# Minibinder design against a 14-3-3 domain-containing protein from Gonium pectorale

Target sequence: MKADCYRYLAEYKVDVAKQAAVNQALAAYTSAQEMANHLPTTNPVRLGLSLNFSVFWYSIMDEPLMACAVARSAYDQALGDLDTLNNDNYKDTAIIMMTLRNNLEQWISEMKGDDDANS

Starting binder sequence: NISEELKEEYYELVEIAEELLKELPESEKVRFAELDVEIAIFLFKGAFKEGNTEDAKRALSKLRLYIQYLEAMLSGDEERVEEFSAEIRRLQ

Predicted structure:
Amino acid sequence: MKADCYRYLAEYKVDVAKQAAVNQALAAYTSAQEMANHLPTTNPVRLGLSLNFSVFWYSIMDEPLMACAVARSAYDQALGDLDTLNNDNYKDTAIIMMTLRNNLEQWISEMKGDDDANS
Amino acid sequence: NISEELKEEYYELVEIAEELLKELPESEKVRFAELDVEIAIFLFKGAFKEGNTEDAKRALSKLRLYIQYLEAMLSGDEERVEEFSAEIRRLQ
């Protein structure tokens, strides 16, 4: 919640105020991620935070490598734990994981251009 | 609630998907297809635990589509690869 508010402000502000909002959003996302690490890797709140943080890296920070690293780390950790958790929210978990996977594919393609390596 | 027929189909489809993934050379498309297969497996297991037959059938339908995609890649049929890729995106 708080981190998303700062992201919204950064998207609509220009110049110095935007830099301050971006720095506050980065600090808020980092703090939220540290708190979320106490949740299971498959928890939809944890995965959703990682998704939003990865989008922040890609869209606001213009750091596609960091965005991919955040998304891939969250995805790989959750994938490794799928067999070991009660999953009352398995549909939400799956939806967020599919979004992370789709974002990764799109971002990798954009970094390499349209791909002839698609064979 | 999950019928023995659905469970038997699941095991058969998982075995087919795993065999296809072993035969395909490494690529970004194969890696993402492997992730898609793992998610379909996860969805089936969740539906099985809940006894939700409709969700189990949907997970199997996804798994069948992913297998067709992997088969098209293994055969080198680029046109069918594009067709299945588009169908997979429409599932979103």

Every structure and every effect on binding described here comes from computation, not experiment.

## Helix 2 and positions outside the contact surface

The first variant puts asparagine in place of Phe32 and methionine in place of Lys62 in the starting binder. Predicted effect on binding: sharply downward. Phe32, on binder helix 2, lies against the target's Arg101, Leu104, Glu105 and Ile108, while Lys62, on binder helix 3, has no lasting contact. The variant cannot be placed reliably on the target. Trading a broad ring for a small polar group is the likelier cause, though the changes are not separated. The starting design remains the template, meaning the best design so far, from which the next variant is made.

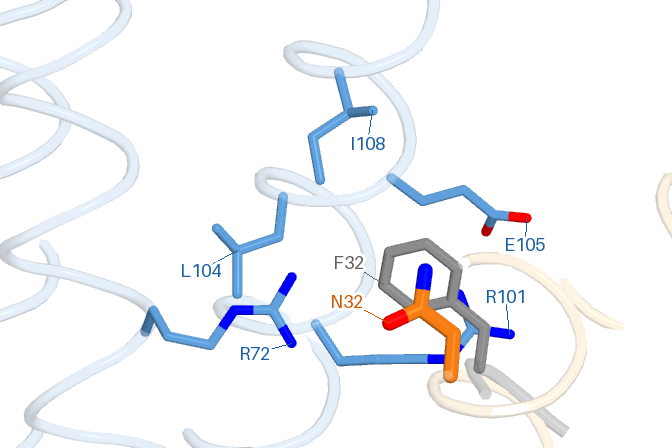
Asparagine in place of Phe32 near target Arg72, Arg101, Leu104, Glu105 and Ile108, with the old side chain gray, the new one orange and target residues blue. These views use one predicted model apiece and draw its polar contacts as dashes; the text follows the consensus of the predictions, so the two can differ.

With lysine in place of Ser27 and histidine in place of Glu82, predicted binding is reduced. Neither position, one in a loop and one on helix 4, holds a target contact before or after. Binder Glu28 gains a salt bridge to target Arg72, while binder Leu35 loses its backbone hydrogen bond to target Tyr75, so the effect appears indirect. Neither change is kept.

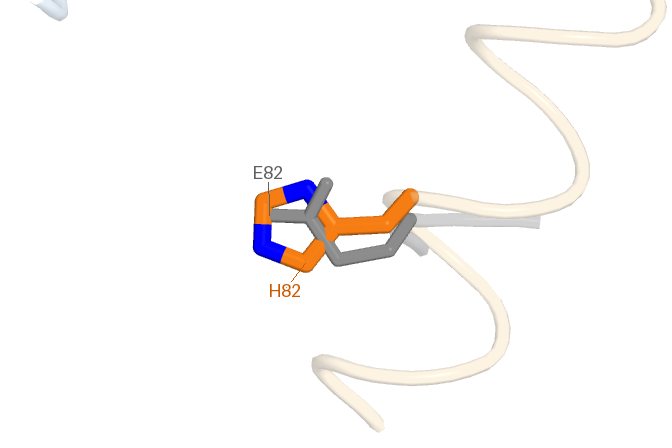
Histidine in place of Glu82, with the old binder laid onto the new pose and no target residue near enough to draw.

Bearing aspartate in place of Ser27, histidine in place of Glu28 and tyrosine in place of Lys45, the binder is expected to bind far less strongly. In the template, Glu28 forms a salt bridge with target Lys112, and Lys45 forms another with target Asp83. The variant has no dependable bound arrangement, perhaps because helix 2 gives up both charge pairs at once. The template stands.

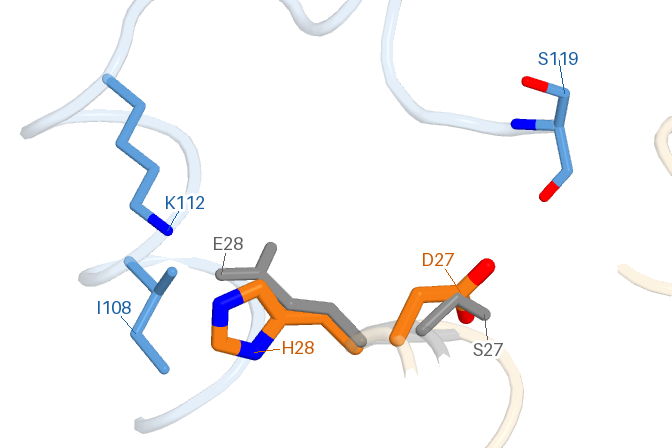
Histidine in place of Glu28 and aspartate in place of Ser27, laid onto the earlier pose beside target Ile108, Lys112 and Ser119.

Serine in place of Asn1, lysine in place of Leu35 and tyrosine in place of Phe42 together yield a looser predicted binder. Binder Lys35 pairs with target Asp76, but sits near the like charge of target Arg72 and lacks leucine's packing on target Arg101 and backbone hydrogen bond to target Tyr75. Binder Tyr42 gains a hydrogen bond to target Asn87 and loses contact with target Ala94. Position 1 stays out of the interface. The new polar contacts may not repay the lost packing, and all three changes are dropped.

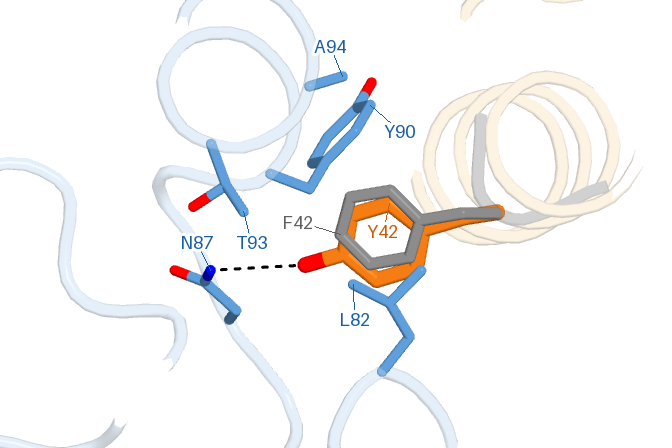
Tyrosine in place of Phe42 among target Leu82, Asn87, Tyr90, Thr93 and Ala94.

The variant with phenylalanine in place of Leu35, glycine in place of Ile39 and proline in place of Phe42 is predicted to bind far worse. The original side chains cover a long, largely nonpolar strip of the target, including Tyr75, Met97, Met98, Leu82 and Tyr90. No credible complex emerges. Glycine and proline both remove bulk and tend to destabilize helices, so helix 2 itself may suffer. The template is retained.

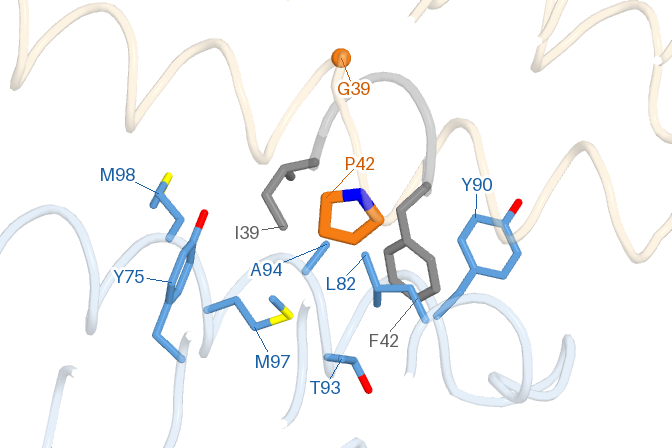
Proline in place of Phe42 and glycine in place of Ile39, with target Tyr75, Leu82, Tyr90, Thr93, Ala94, Met97 and Met98.

## The C-terminus, helix 3 and neighboring contacts

Next come arginine in place of Lys62 and asparagine in place of Gln92. Predicted effect on binding: upward. Binder Arg62 rests on target Met98, where lysine had no stable partner. The shorter Asn92 at the binder's C-terminus keeps the hydrogen bond to target Asn102 and also packs against that residue and target Met98. Binder Arg89 adds a backbone hydrogen bond to target Asn102 and binder Glu28 pairs with target Arg72, although binder Leu35 loses its hydrogen bond to target Tyr75 and its packing on target Arg101. A closer fit around the target's Met98 and Asn102 may explain the gain. Both changes enter the template.

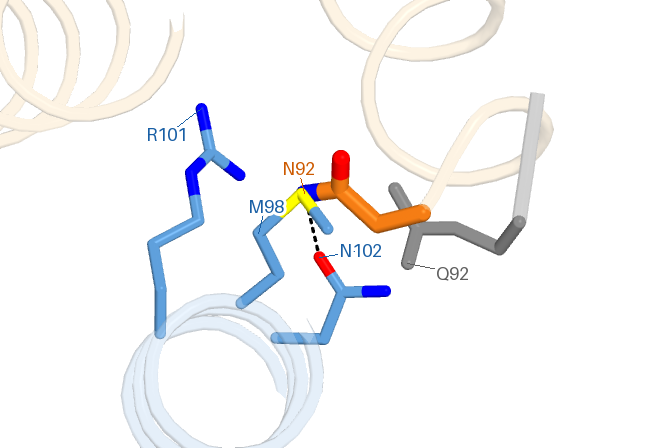
Asparagine in place of Gln92 beside target Met98, Arg101 and Asn102.

With glutamine in place of Glu28, leucine in place of Phe32 and alanine in place of Lys49, modelled binding is greatly reduced. Gln28 touches target Ile108 instead of pairing with target Arg72. Leu32 still meets the target's Leu104 and Glu105 but no longer its Arg101, and Ala49 only grazes target Asn87. The lost charge pair and ring plausibly outweigh a new hydrogen bond from binder Ser85 to target Glu105. The changes are discarded.

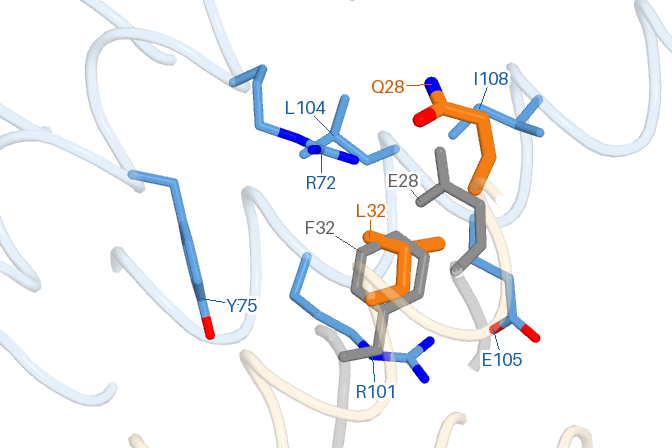
Leucine in place of Phe32 and glutamine in place of Glu28, with target Arg72, Tyr75, Arg101, Leu104, Glu105 and Ile108.

Carrying glutamate in place of Phe32, valine in place of Phe42 and leucine in place of Asn92, the binder is predicted to bind much less strongly. Its position on the target is uncertain, so only the old contacts offer clues. A charge replaces the ring beside target Leu104, valine is probably too small to span the target's Leu82, Leu85 and Tyr90, and leucine's side chain cannot hydrogen bond to target Asn102. None is adopted.

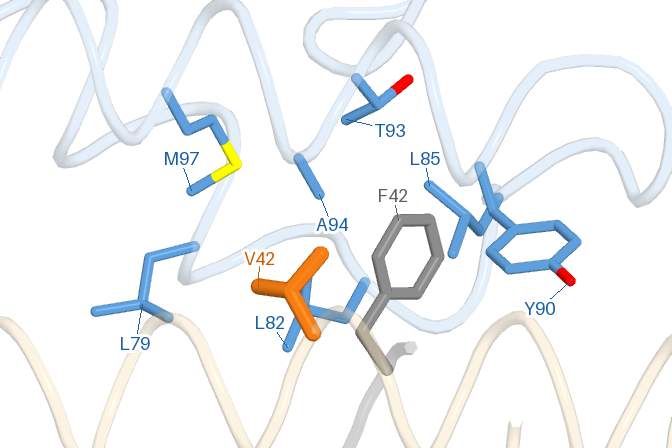
Valine in place of Phe42 among target Leu79, Leu82, Leu85, Tyr90, Thr93, Ala94 and Met97.

Leucine in place of Glu28 and phenylalanine in place of Asn92, applied to the template, yield a far looser predicted binder. The old side chains supply a salt bridge to target Arg72 and a hydrogen bond to target Asn102, respectively. Nonpolar replacements can make neither, which may be why no convincing complex is found. The template stays as it is.

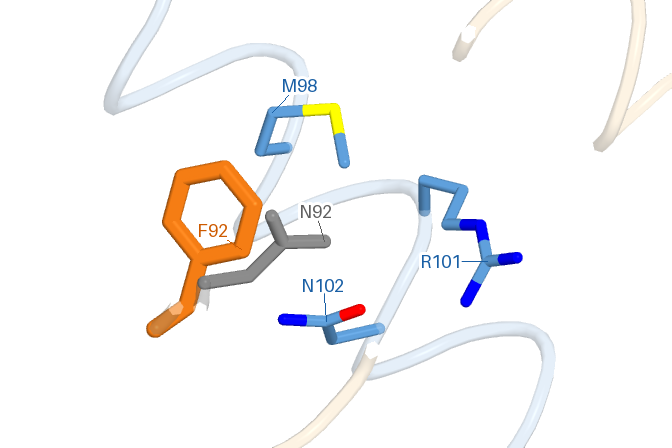
Phenylalanine in place of Asn92 beside target Met98, Arg101 and Asn102.

The variant with only phenylalanine in place of Arg62 is expected to bind far worse. The ring merely brushes target Met98, where arginine packed, and binder Asn92 loses both its hydrogen bond and its packing with target Asn102. Although methionine often suits aromatic partners, a rigid ring here seems to fit poorly and unsettle the binder's C-terminus. Arg62 stays.

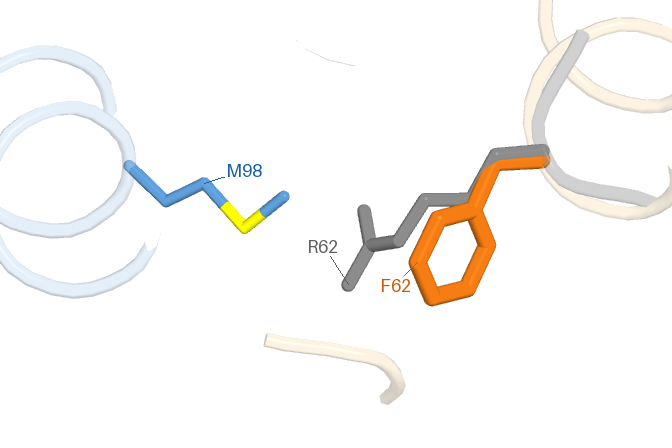
Phenylalanine in place of Arg62 next to target Met98.

Another variant has isoleucine in place of Leu43 and valine in place of Ile88. Predicted effect on binding: downward. The changed residues' own contacts do not explain it: position 43 still lies on the target's Tyr90 and Ala94, and position 88 still skims target Arg101. Elsewhere, binder Lys45 pairs with target Asp83 and binder Ala47 meets target Tyr90, but the binder's Arg89 and Asn92 both lose hydrogen bonds to target Asn102, possibly the greater cost. Neither change is carried forward.

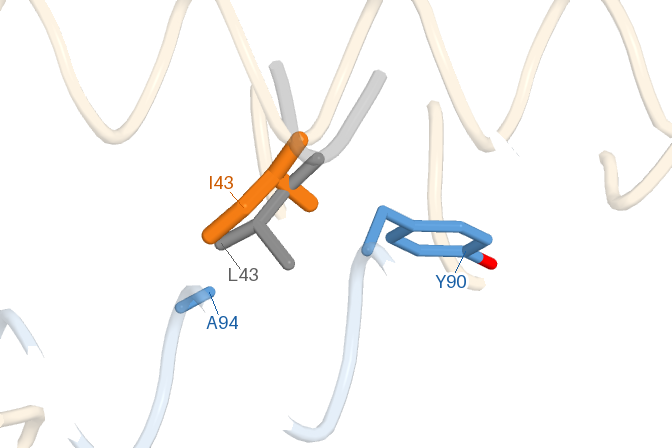
Isoleucine in place of Leu43 against target Tyr90 and Ala94.

## The N-terminal half and middle of helix 2

With methionine in place of Leu35, predicted binding is improved. Leucine lies against the target's Tyr75 and Leu79. Methionine keeps the first contact, trades the second for target Arg101 and restores the backbone hydrogen bond to target Tyr75. Its flexible, unbranched, uncharged chain probably suits this spot, without the repulsion that lysine faced from target Arg72. The gain comes despite a lost hydrogen bond between binder Glu50 and target Tyr90. Met35 joins the template.

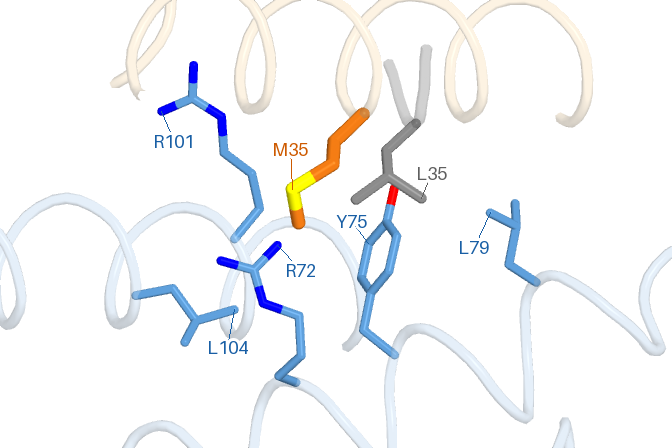
Methionine in place of Leu35 among target Arg72, Tyr75, Leu79, Arg101 and Leu104.

Bearing tyrosine in place of Glu28, alanine in place of Phe32 and glycine in place of Asp36, the binder is computed to bind far less strongly. Glu28 makes only glancing contacts in this template, but Phe32 and Asp36 both press on target Arg101, the aspartate also forming a salt bridge. Stripping both side chains likely undoes that grip, and the variant finds no well-defined placement. It is set aside.

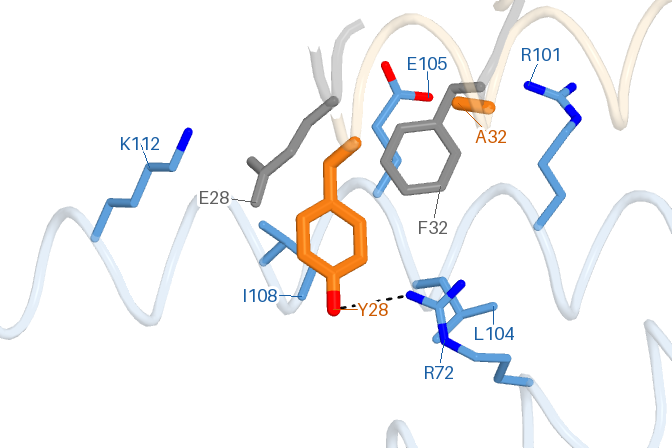
Alanine in place of Phe32 and tyrosine in place of Glu28, with target Arg72, Arg101, Leu104, Glu105, Ile108 and Lys112.

Leucine in place of Glu38 and glutamine in place of Ile39 yield a much looser modelled binder. Position 38 contacts target Leu79 either way. Ile39 nestles among the target's Tyr75, Met97 and Met98, whereas glutamine keeps only the last and hydrogen bonds to the backbone of target Ala94. The binder's Ala47, Arg62 and Arg89 also lose contacts. An amide in this nonpolar patch is a likely cause, though neither change is tested alone. Both are dropped.

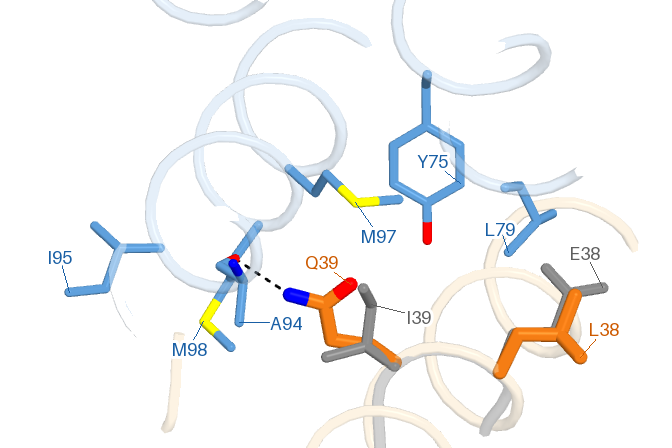
Glutamine in place of Ile39 and leucine in place of Glu38, with target Tyr75, Leu79, Ala94, Ile95, Met97 and Met98.

The variant with tyrosine in place of Phe32 is predicted to bind worse. Phenylalanine contacts the target's Arg101, Leu104, Glu105 and Ile108, and of these tyrosine retains only Glu105. The added hydroxyl apparently has no comfortable place and shifts the ring off the nonpolar surface, so being aromatic seems not to be enough. Phe32 stays.

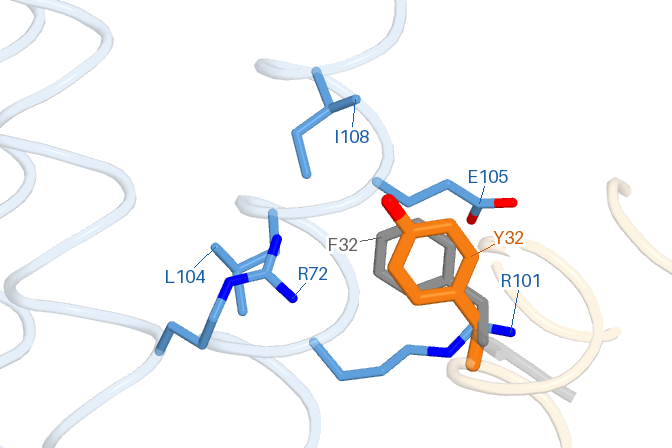
Tyrosine in place of Phe32 near target Arg72, Arg101, Leu104, Glu105 and Ile108.

Tyrosine in place of Phe32 then appears together with serine in place of Lys49. Predicted effect on binding: steeply downward. Tyr32 again keeps only target Glu105. Binder Glu50 regains its hydrogen bond to target Tyr90, while binder Arg89 loses its backbone bond to target Asn102. The larger drop suggests an added cost from serine, but direct contacts do not account for it, since position 49 has no lasting partner in either form. The template is unchanged.

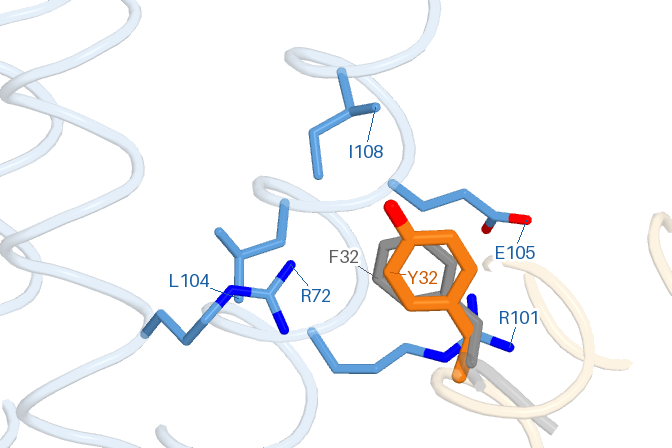
Tyrosine in place of Phe32 in the two-change variant, with target Arg72, Arg101, Leu104, Glu105 and Ile108.

With tyrosine in place of Arg31 and aspartate in place of Glu38, computed binding is reduced. Tyr31 replaces a like-charge approach to target Arg72 with packing and a hydrogen bond, and Asp38 still touches target Leu79, so the local contacts offer no reason for the decline. The cost may lie farther away: binder Ala47 loses a backbone hydrogen bond to target Tyr90, and binder Arg89 a salt bridge to target Glu105. Neither change is kept.

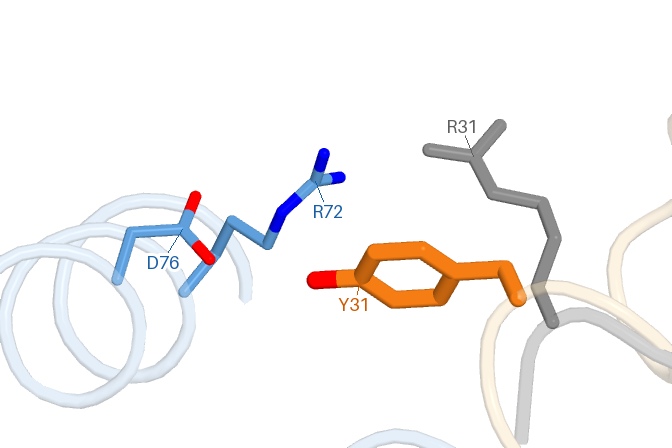
Tyrosine in place of Arg31 beside target Arg72 and Asp76.

## Helix 2 beside the target's loop

A further variant combines valine in place of Ala40, arginine in place of Lys45 and arginine in place of Lys49. Predicted effect on binding: upward. Lys45 hardly reaches Asp83 in the target's loop, whereas arginine, with its longer reach and broad charged group, forms a salt bridge. Arg49 grazes the target's Asn87 and Tyr90, and position 40 remains without a stable contact. Binder Glu38 gains a hydrogen bond to target Tyr75, while the binder's Ala47 and Arg89 lose backbone hydrogen bonds and its Arg62 stops packing on target Met98. The salt bridge is a plausible contributor, but no change is isolated. All three enter the template.

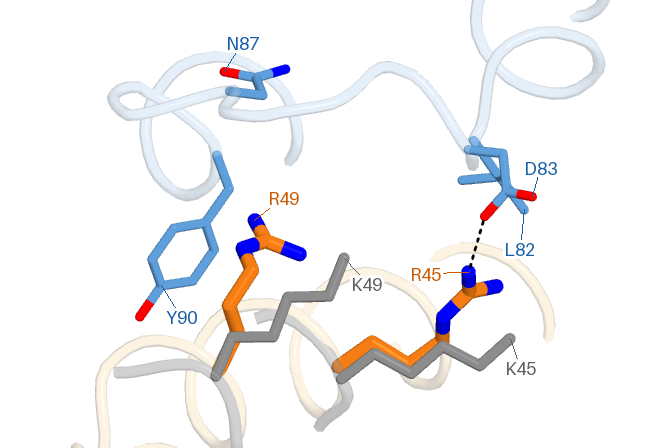
Arginine in place of both Lys49 and Lys45, with target Leu82, Asp83, Asn87 and Tyr90.

Glycine in place of Ala47, applied to this template, yields a looser predicted binder. Both residues make only faint contact with target Tyr90. Binder Asp55 gains a hydrogen bond to that tyrosine, while binder Glu38 loses its bond to target Tyr75. Glycine may make helix 2 less rigid, which could disturb contacts some turns away. Ala47 is retained.

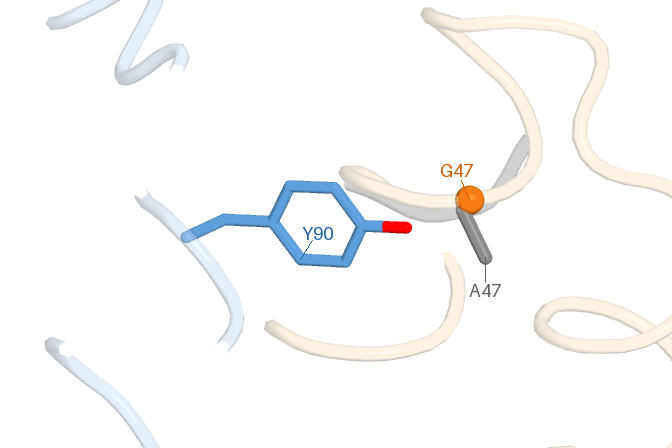
Glycine in place of Ala47 beside target Tyr90.

## The interface as a whole

The best design carries Met35, Val40, Arg45, Arg49, Arg62 and Asn92. It is predicted to bind far better than the starting design, and its interface is modelled with confidence.

Final binder sequence: NISEELKEEYYELVEIAEELLKELPESEKVRFAEMDVEIVIFLFRGAFREGNTEDAKRALSRLRLYIQYLEAMLSGDEERVEEFSAEIRRLN

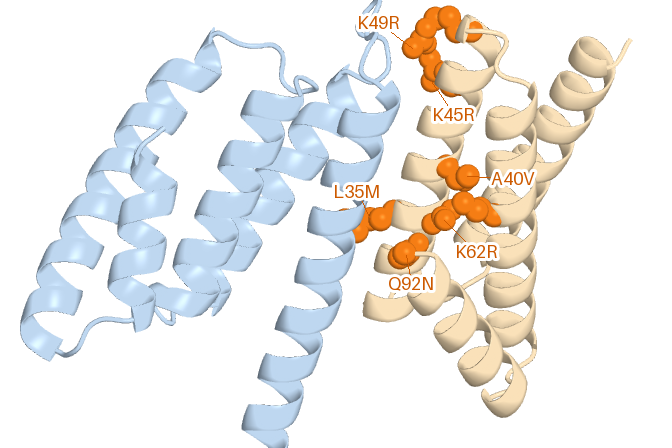
The whole final complex, with the target pale blue, the binder pale orange and side chains that differ from the start as orange spheres.

The predictions favor an intact helix 2 with a continuous nonpolar face. Binder position 32 does best with phenylalanine, against the target's Arg101, Leu104, Glu105 and Ile108, and position 35 with methionine, against the target's Tyr75 and Arg101. Binder Ile39 covers the target's Met97 and Met98, and the binder's Phe42 and Leu43 fill the patch around the target's Tyr90 and Ala94. Evidence for those last three binder positions comes only from combined changes.

Around that face, the predictions favor complementary charges: binder Glu28 with target Lys112, binder Asp36 with target Arg101, binder Arg45 with target Asp83, and binder Asp55 with target Lys91. Hydrogen bonds from binder Glu38 to target Tyr75 and from binder Asn92 to target Asn102 complete the rim. Arginine is preferred to phenylalanine at binder position 62, although its packing does not persist in the final design.

The predictions argue against shrinking the nonpolar side chains or making them polar, even by one hydroxyl on binder Phe32. They also disfavor variants that put glycine or proline into helix 2 or that replace the polar residues at binder positions 28 and 92 with nonpolar ones. Where a new hydrogen bond comes at the price of nonpolar packing, they generally favor keeping the packing.